User: The target is the bacterial major cold shock protein CspA: MKRGEVKIFDNKKGFGFITCEGEDLFVHYSDIDKDGFKALYPKQIVEFDRIDAPRGPQAINVKIVE

The starting nanobody is: EVQLVESGGGVVQPGGSLRLSCVASRITSDLGFMAWYRQTPGNQRDWLATIFGDDIINYADSVKGRFTVSRDNAKNTVYLQMNSLRPEDTALYYCRDLDDDYWGQGTLVTVSS

Predicted starting complex, target first:
Amino acid sequence: MKRGEVKIFDNKKGFGFITCEGEDLFVHYSDIDKDGFKALYPKQIVEFDRIDAPRGPQAINVKIVE
Amino acid sequence: EVQLVESGGGVVQPGGSLRLSCVASRITSDLGFMAWYRQTPGNQRDWLATIFGDDIINYADSVKGRFTVSRDNAKNTVYLQMNSLRPEDTALYYCRDLDDDYWGQGTLVTVSS
């Protein structure tokens, strides 16, 4: 479980990026915690699991904390 | 549909440099979400770098500090600048449009003394 900040999220395309420890991780809307809305906004603080996906680093199990 | 054409491959000595280009054959407003991969015989395609927009760029550890990705939206082109090349960088290099999941044909890079 890591903590990061939402850098950008494109609601029309359904994906964005989370900044964590100097790295920008891809996030798809389907990986946002099902208890909340499937959208993120810049500067939100999130917790997530980082994986090495075939398309690069990715955030999954994303949950908004602040 | 978008067609992607890579170019710039060739034969270079160890320590040398090459710049690869990936040109979209159809005009769009931008290339969006693009990536570079490479493939050696008998192996899967390895992810190297991703670029989204102007400032979101990630590299695989194997190439970080030696390869640089950039884009020129006026030319619908994404570049891969490869410096300090090693024999293990010998591969077929591909660009990929991650938005629409299209691949280019590939351009061959051979690093040999």

How does it sit?

Advisor: The structures and binding effects here are model predictions, and experiments might show otherwise. Numbering is sequential along each chain.

Binder Phe33 in CDR1 and Phe52 and Ile56 in CDR2 together cover the target's strand residues Phe15, Phe17 and Phe26. Binder Trp47, Thr50 and Leu98 meet the target loop around Arg55.

User: What does Asn58 to Arg do?

Advisor: It is predicted to be neutral. Arg58 keeps the hydrogen bond to the target's Asp24 backbone, adds others to the Arg55 and Pro57 backbones, and lies against Phe17 and Asp24. Binder Thr50 loses its bond to target Arg55, perhaps offsetting this. The starting design remains the parent.

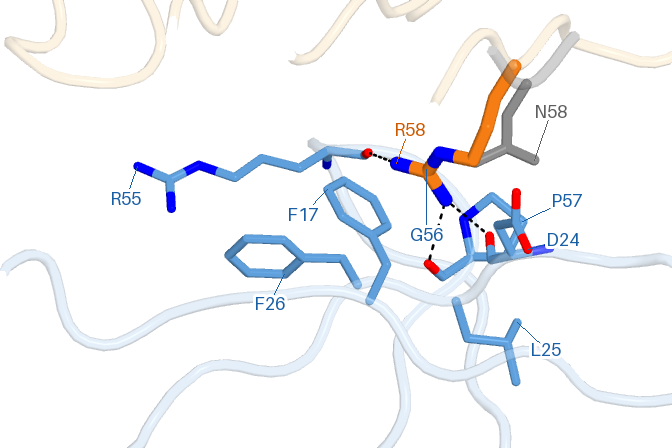
Asn58 to Arg (old side chain gray, new orange), with target Phe17, Asp24, Arg55 and Pro57 in blue. Each close-up shows one of several predicted models, with close polar atoms joined by dashes; the text counts only contacts that most of the models share.

User: And Phe52 to Leu?

Advisor: This mutation is predicted to be deleterious and is dropped. Phe52 rests on target Phe15 and Phe17, while the leucine candidate cannot be placed reliably. A broad ring probably covers those aromatics better.

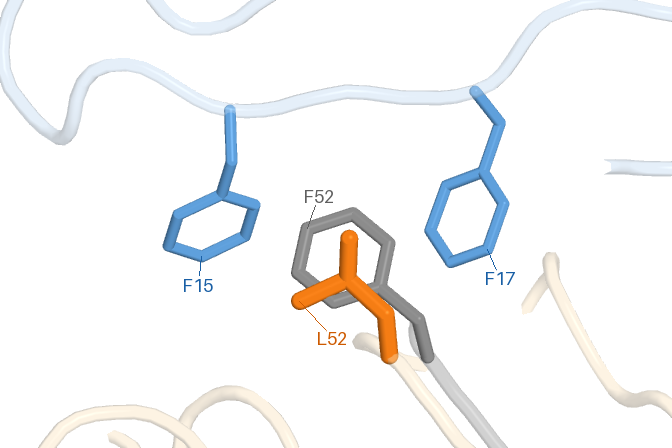
Phe52 to Leu beside target Phe15 and Phe17.

User: Ser29 to Tyr, Asp55 to Thr and Asp100 to Pro?

Advisor: Together they are predicted to be neutral, so the parent stays. Positions 29 and 100 make no lasting contact before or after, and 55 still only grazes target Lys7 and Asp24. Binder Thr50 loses its hydrogen bond, and Asn58 its packing against target Pro57.

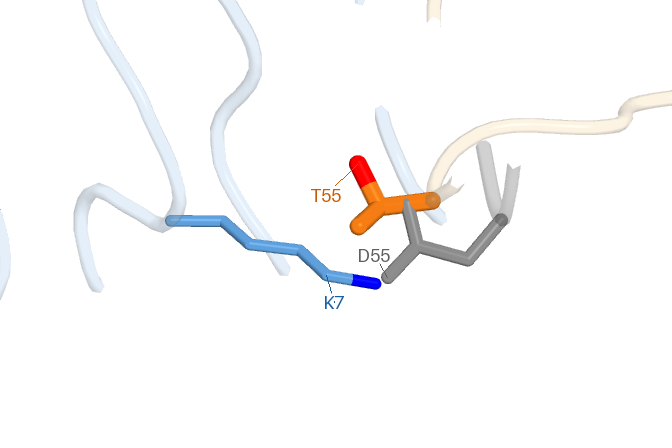
Asp55 to Thr near target Lys7.

User: What about Arg96 to Pro with Leu98 to Asp?

Advisor: The pair is predicted to be deleterious and is discarded. Both original CDR3 residues lie by target Arg55, and the new arrangement is uncertain. Proline may distort the loop, but neither mutation can be singled out.

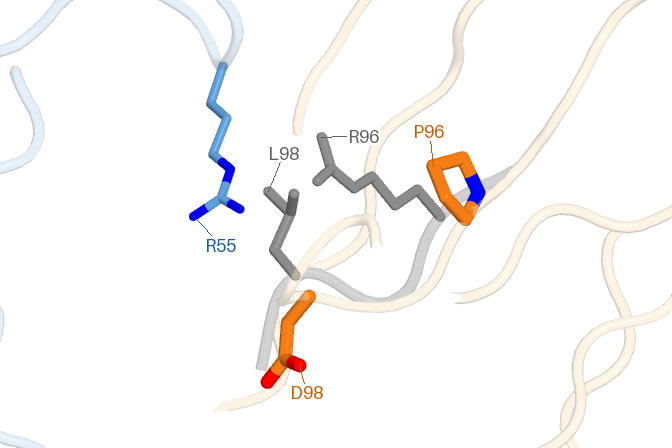
Arg96 to Pro and Leu98 to Asp, overlaid on the parent's pose by target Arg55.

User: Arg96 to Phe alone?

Advisor: It too is predicted to be deleterious, so Arg96 stays. Although it removes a positive charge near target Arg55, no dependable pose emerges. Arg96 may help shape the binder's own loop.

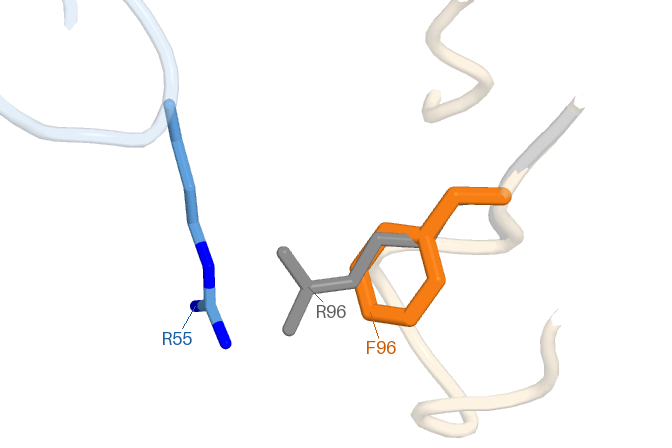
Arg96 to Phe, overlaid on the parent's pose by target Arg55.

User: Gly32 to Glu with Asn58 to Arg?

Advisor: This candidate is predicted to be beneficial and becomes the parent. Glu32 brushes target Lys13, where glycine made no stable contact, and Arg58 again trades the Thr50 bond for its own backbone bonds. Binder Ile56 also reaches target Ile8. Since Arg58 alone is neutral, Glu32 probably contributes, independently or with it.

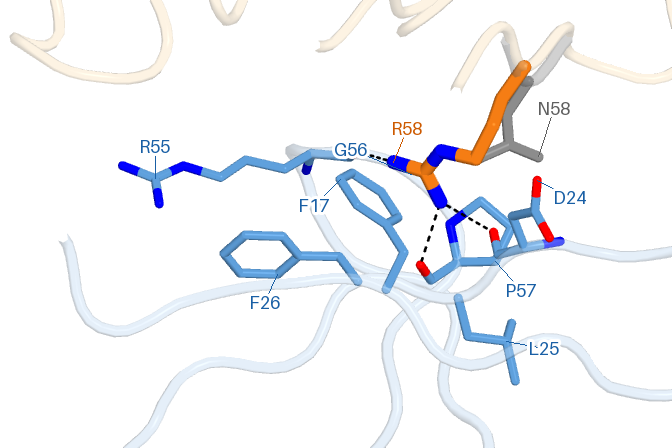
Asn58 to Arg among target Phe17, Asp24, Arg55 and Pro57.

User: Arg58 to His and Asp99 to Gln?

Advisor: They are predicted to be strongly deleterious and are rejected. The pose becomes uncertain. Histidine probably cannot span arginine's backbone partners, and uncharged glutamine cannot keep Asp99's salt bridge to target Lys13.

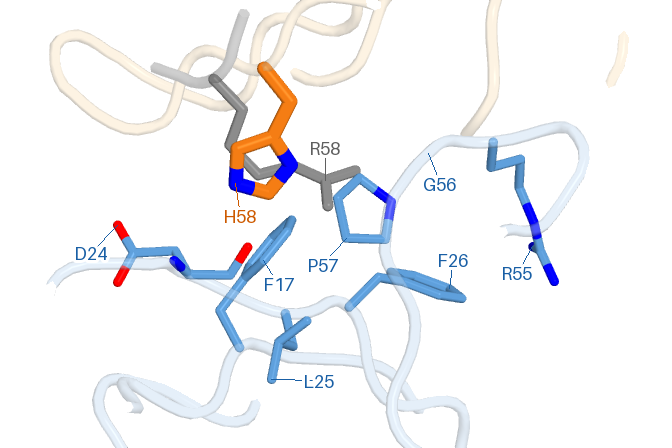
Arg58 to His by target Asp24, Arg55 and Pro57.

User: How does Phe33 to Leu fare?

Advisor: It is predicted to be strongly deleterious, so Phe33 stays. The ring touches target Phe15, Phe17 and Phe26 at once, and leucine yields no convincing placement. Hydrophobicity alone seems insufficient here.

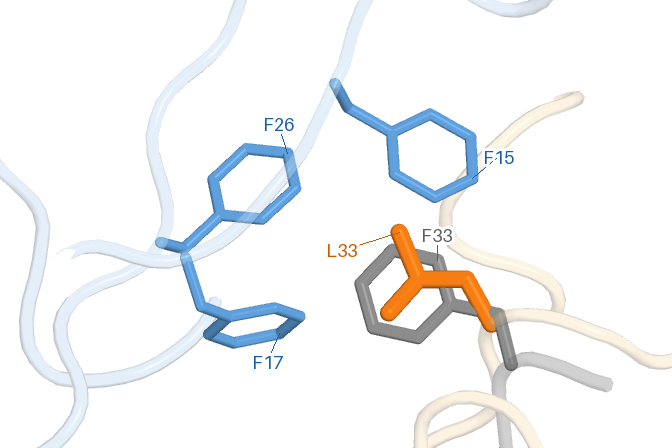
Phe33 to Leu facing target Phe15, Phe17 and Phe26.

User: Leu98 to Glu?

Advisor: This mutation is predicted to be strongly beneficial and is carried forward. Leucine only leans on target Arg55, while glutamate keeps that packing and adds a salt bridge. The charge pairing apparently outweighs a lost hydrogen bond from binder Tyr37 to the target's Pro54 backbone.

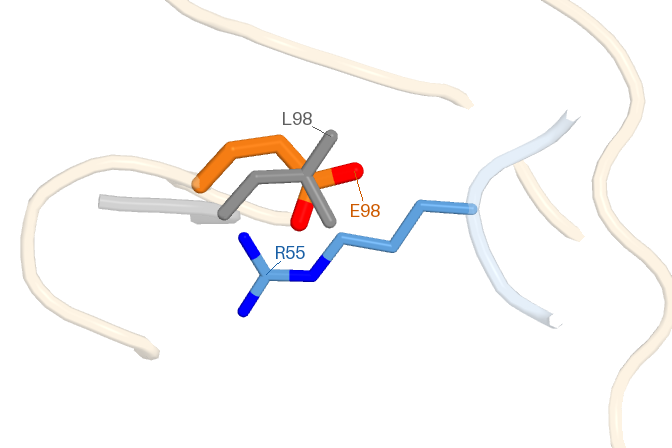
Leu98 to Glu beside target Arg55.

User: Thr50 to Ala, Ile56 to Glu and Asp99 to Tyr?

Advisor: The set is predicted to be strongly deleterious and is dropped. No reliable pose remains. Thr50 hardly meets the target, but Ile56 lies against target Lys7, Ile8, Phe17 and Asp24, where an acid may fit poorly. Tyrosine also removes the charge paired with target Lys13.

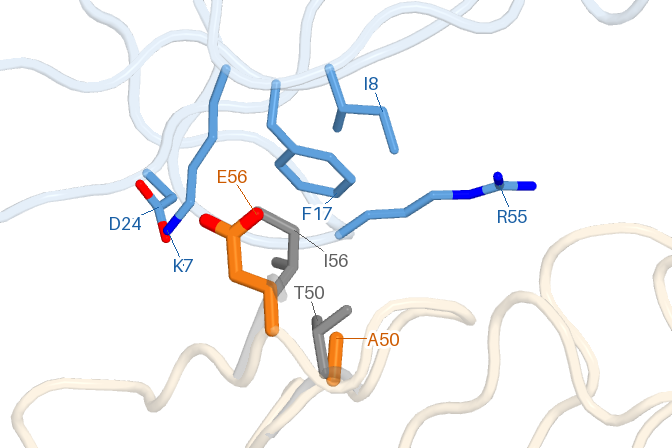
Ile56 to Glu and Thr50 to Ala, overlaid on the parent's pose by target Phe17, Asp24 and Arg55.

User: Arg58 to Leu with Glu98 to Asp?

Advisor: This candidate is predicted to be strongly deleterious, leaving the parent in place. Leu58 still touches target Phe17 and Asp24 but loses arginine's hydrogen bonds. The shorter Asp98 contacts target Arg55 without the salt bridge. Either loss could matter.

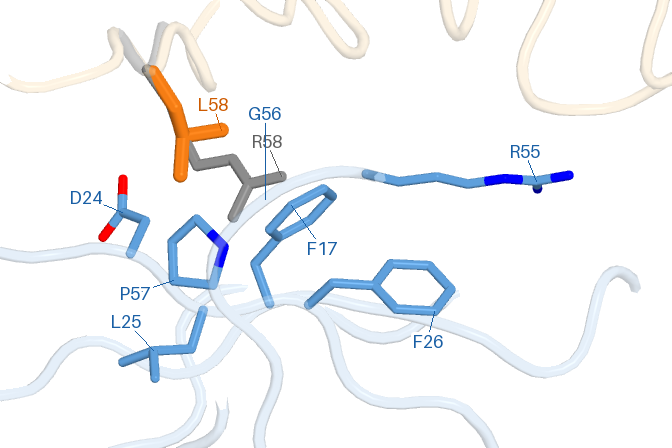
Arg58 to Leu by target Phe17, Asp24 and Arg55.

User: Phe33 to Arg, Asp55 to Gln and Asp99 to Val?

Advisor: These are predicted to be strongly deleterious and are not kept. The pose is unresolved. Plausible costs are putting a charge on the target's phenylalanines and losing the salt bridge to its Lys13.

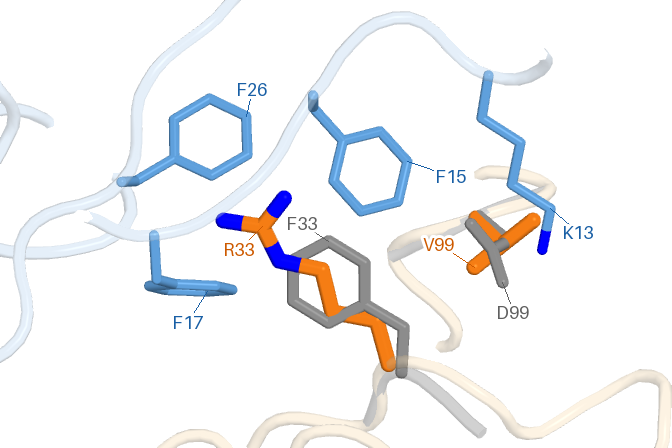
Phe33 to Arg and Asp99 to Val, overlaid on the parent's pose by target Lys13, Phe15, Phe17 and Phe26.

User: Ile57 to Lys, Asp99 to Glu and Asp101 to Phe?

Advisor: The combination is predicted to be beneficial and becomes the parent. Glu99 preserves the salt bridge to target Lys13, Phe101 newly skims target Arg55, and position 57 stays out of contact. These small changes do not clearly explain the gain.

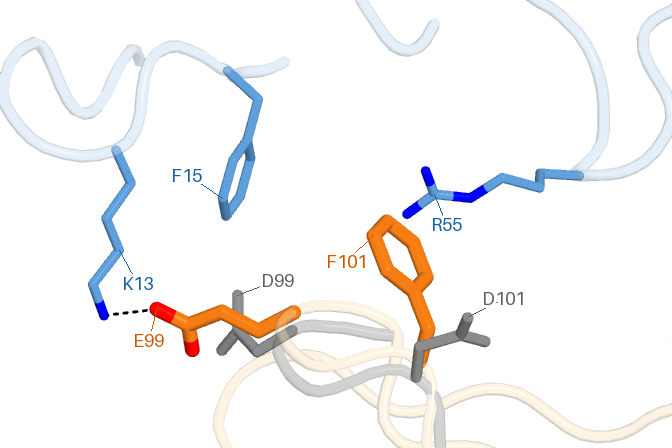
Asp99 to Glu and Asp101 to Phe with target Lys13, Phe15 and Arg55.

User: Phe52 to Ser, Ile56 to Leu and Phe101 to Met?

Advisor: They are predicted to be strongly deleterious and are discarded. The binder has no trustworthy placement. Small, polar serine probably cannot replace a ring covering target Ile8, Phe15 and Phe17, though the other mutations may contribute.

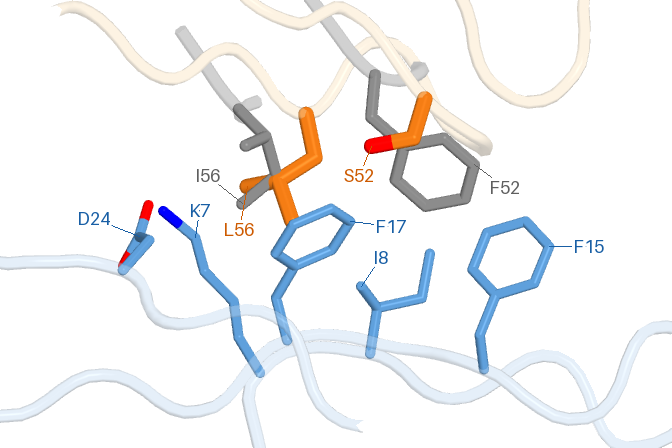
Phe52 to Ser and Ile56 to Leu by target Ile8, Phe15 and Phe17.

User: What about Thr50 to Ser?

Advisor: It is predicted to be beneficial and joins the parent. Threonine grazes target Phe17 and Arg55, whereas serine makes no persistent contact. Binder Asp30 and Glu32 gain salt bridges to target Lys13, and binder Arg96 is no longer close to target Arg55. Removing a methyl may let the interface resettle, although Glu32 nears the like-charged target Asp10 and Arg58 loses its bond to target Asp24.

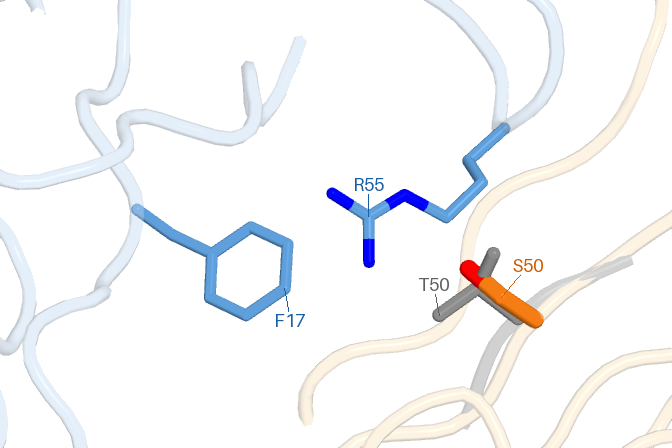
Thr50 to Ser near target Phe17 and Arg55.

User: Phe52 to Val and Ile56 to Lys?

Advisor: This pair is predicted to be strongly deleterious and is rejected. Both original residues press on target Phe17, and the new pose is unclear. Shrinking one and charging the other likely disrupts that nonpolar cover.

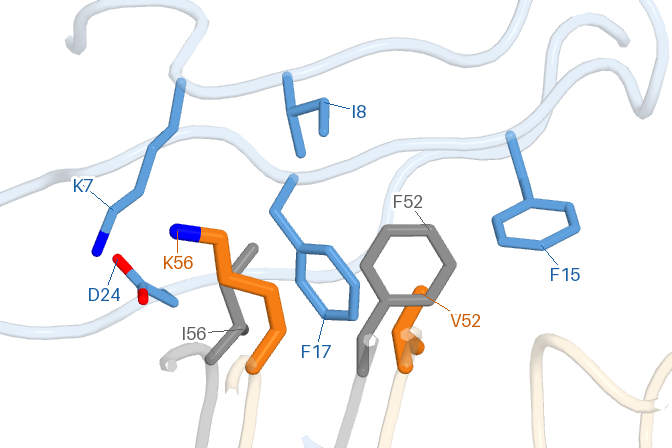
Phe52 to Val and Ile56 to Lys by target Lys7, Phe15 and Phe17.

User: Arg58 back to Asn?

Advisor: The reversal is predicted to be deleterious, so Arg58 stays. Asparagine bonds to the target's Asp24 backbone and touches Pro57, but gives up Phe17 packing and the Arg55 and Pro57 backbone bonds. Arginine's reach, neutral at the start, seems to count in this setting.

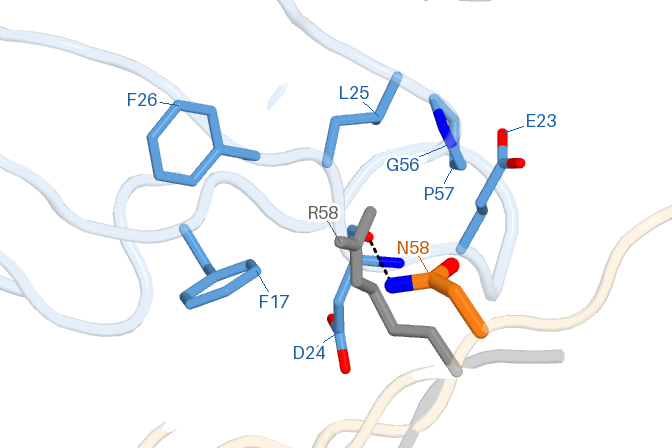
Arg58 to Asn with target Phe17, Asp24 and Pro57.

User: Glu32 to Gly together with Arg58 to Asn?

Advisor: Reverting both is predicted to be strongly deleterious, and the parent stands. Asn58 behaves as before, while Gly32 forfeits a salt bridge to target Lys13. The larger drop suggests that Glu32 helps despite nearby target Asp10.

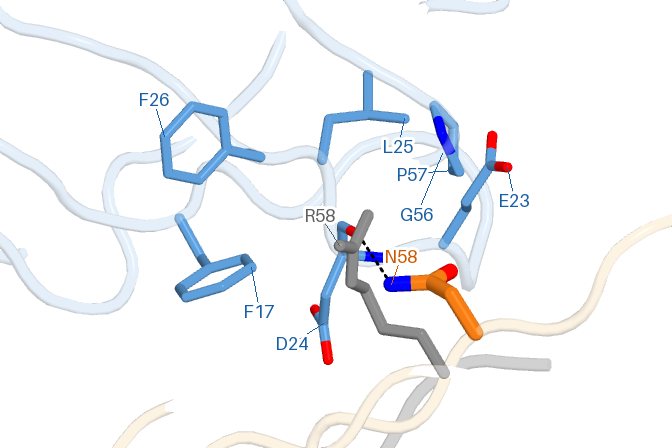
Arg58 to Asn beside target Phe17, Asp24 and Pro57.

User: Arg58 to Lys?

Advisor: It is predicted to be strongly deleterious and is dropped. Lysine keeps the charge but gives no credible pose, suggesting that arginine's branched group of hydrogen bond donors matters more than charge alone.

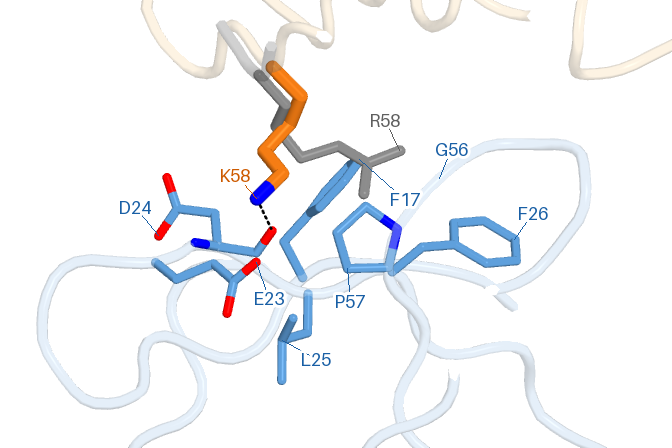
Arg58 to Lys near target Phe17, Asp24 and Pro57.

User: Which design comes out best, and what does this target want?

Advisor: The best is the parent carrying Ser50: EVQLVESGGGVVQPGGSLRLSCVASRITSDLEFMAWYRQTPGNQRDWLASIFGDDIKRYADSVKGRFTVSRDNAKNTVYLQMNSLRPEDTALYYCRDEEDFYWGQGTLVTVSS

It combines Gly32 to Glu, Thr50 to Ser, Ile57 to Lys, Asn58 to Arg, Leu98 to Glu, Asp99 to Glu and Asp101 to Phe. It is predicted to be far better than the start, with a confidently modelled interface.

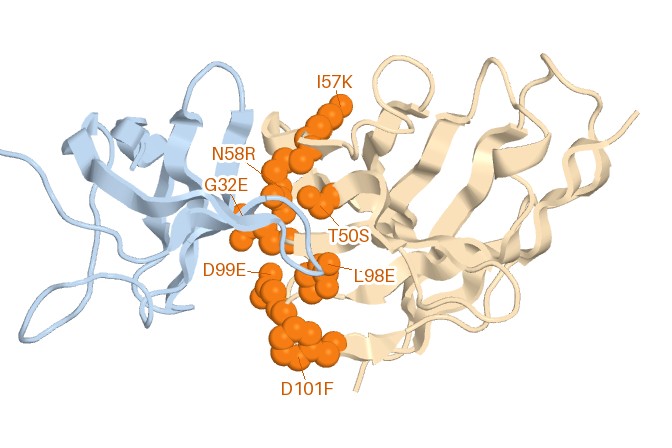
The final complex, with the target pale blue, the binder pale orange and the mutated side chains as orange spheres.

The predictions favor aromatic rings at binder positions 33 and 52, with nonpolar Ile56 alongside, over the target's phenylalanines. Binder Trp47 and Arg58 hold the target backbone around Arg55 and Pro57, and the smaller serine is preferred at 50.

Around this core, they favor acids at binder positions 30, 32 and 99 facing target Lys13. Glutamate is favored at 98 beside target Arg55, though in the final model it makes packing and a backbone hydrogen bond rather than the salt bridge.

They disfavor shrinking either ring, replacing Arg58 even with lysine, and removing Arg96 merely because its charge looks repulsive. Charging position 56 or neutralizing 99 also looks costly, although that evidence comes only from combined mutations.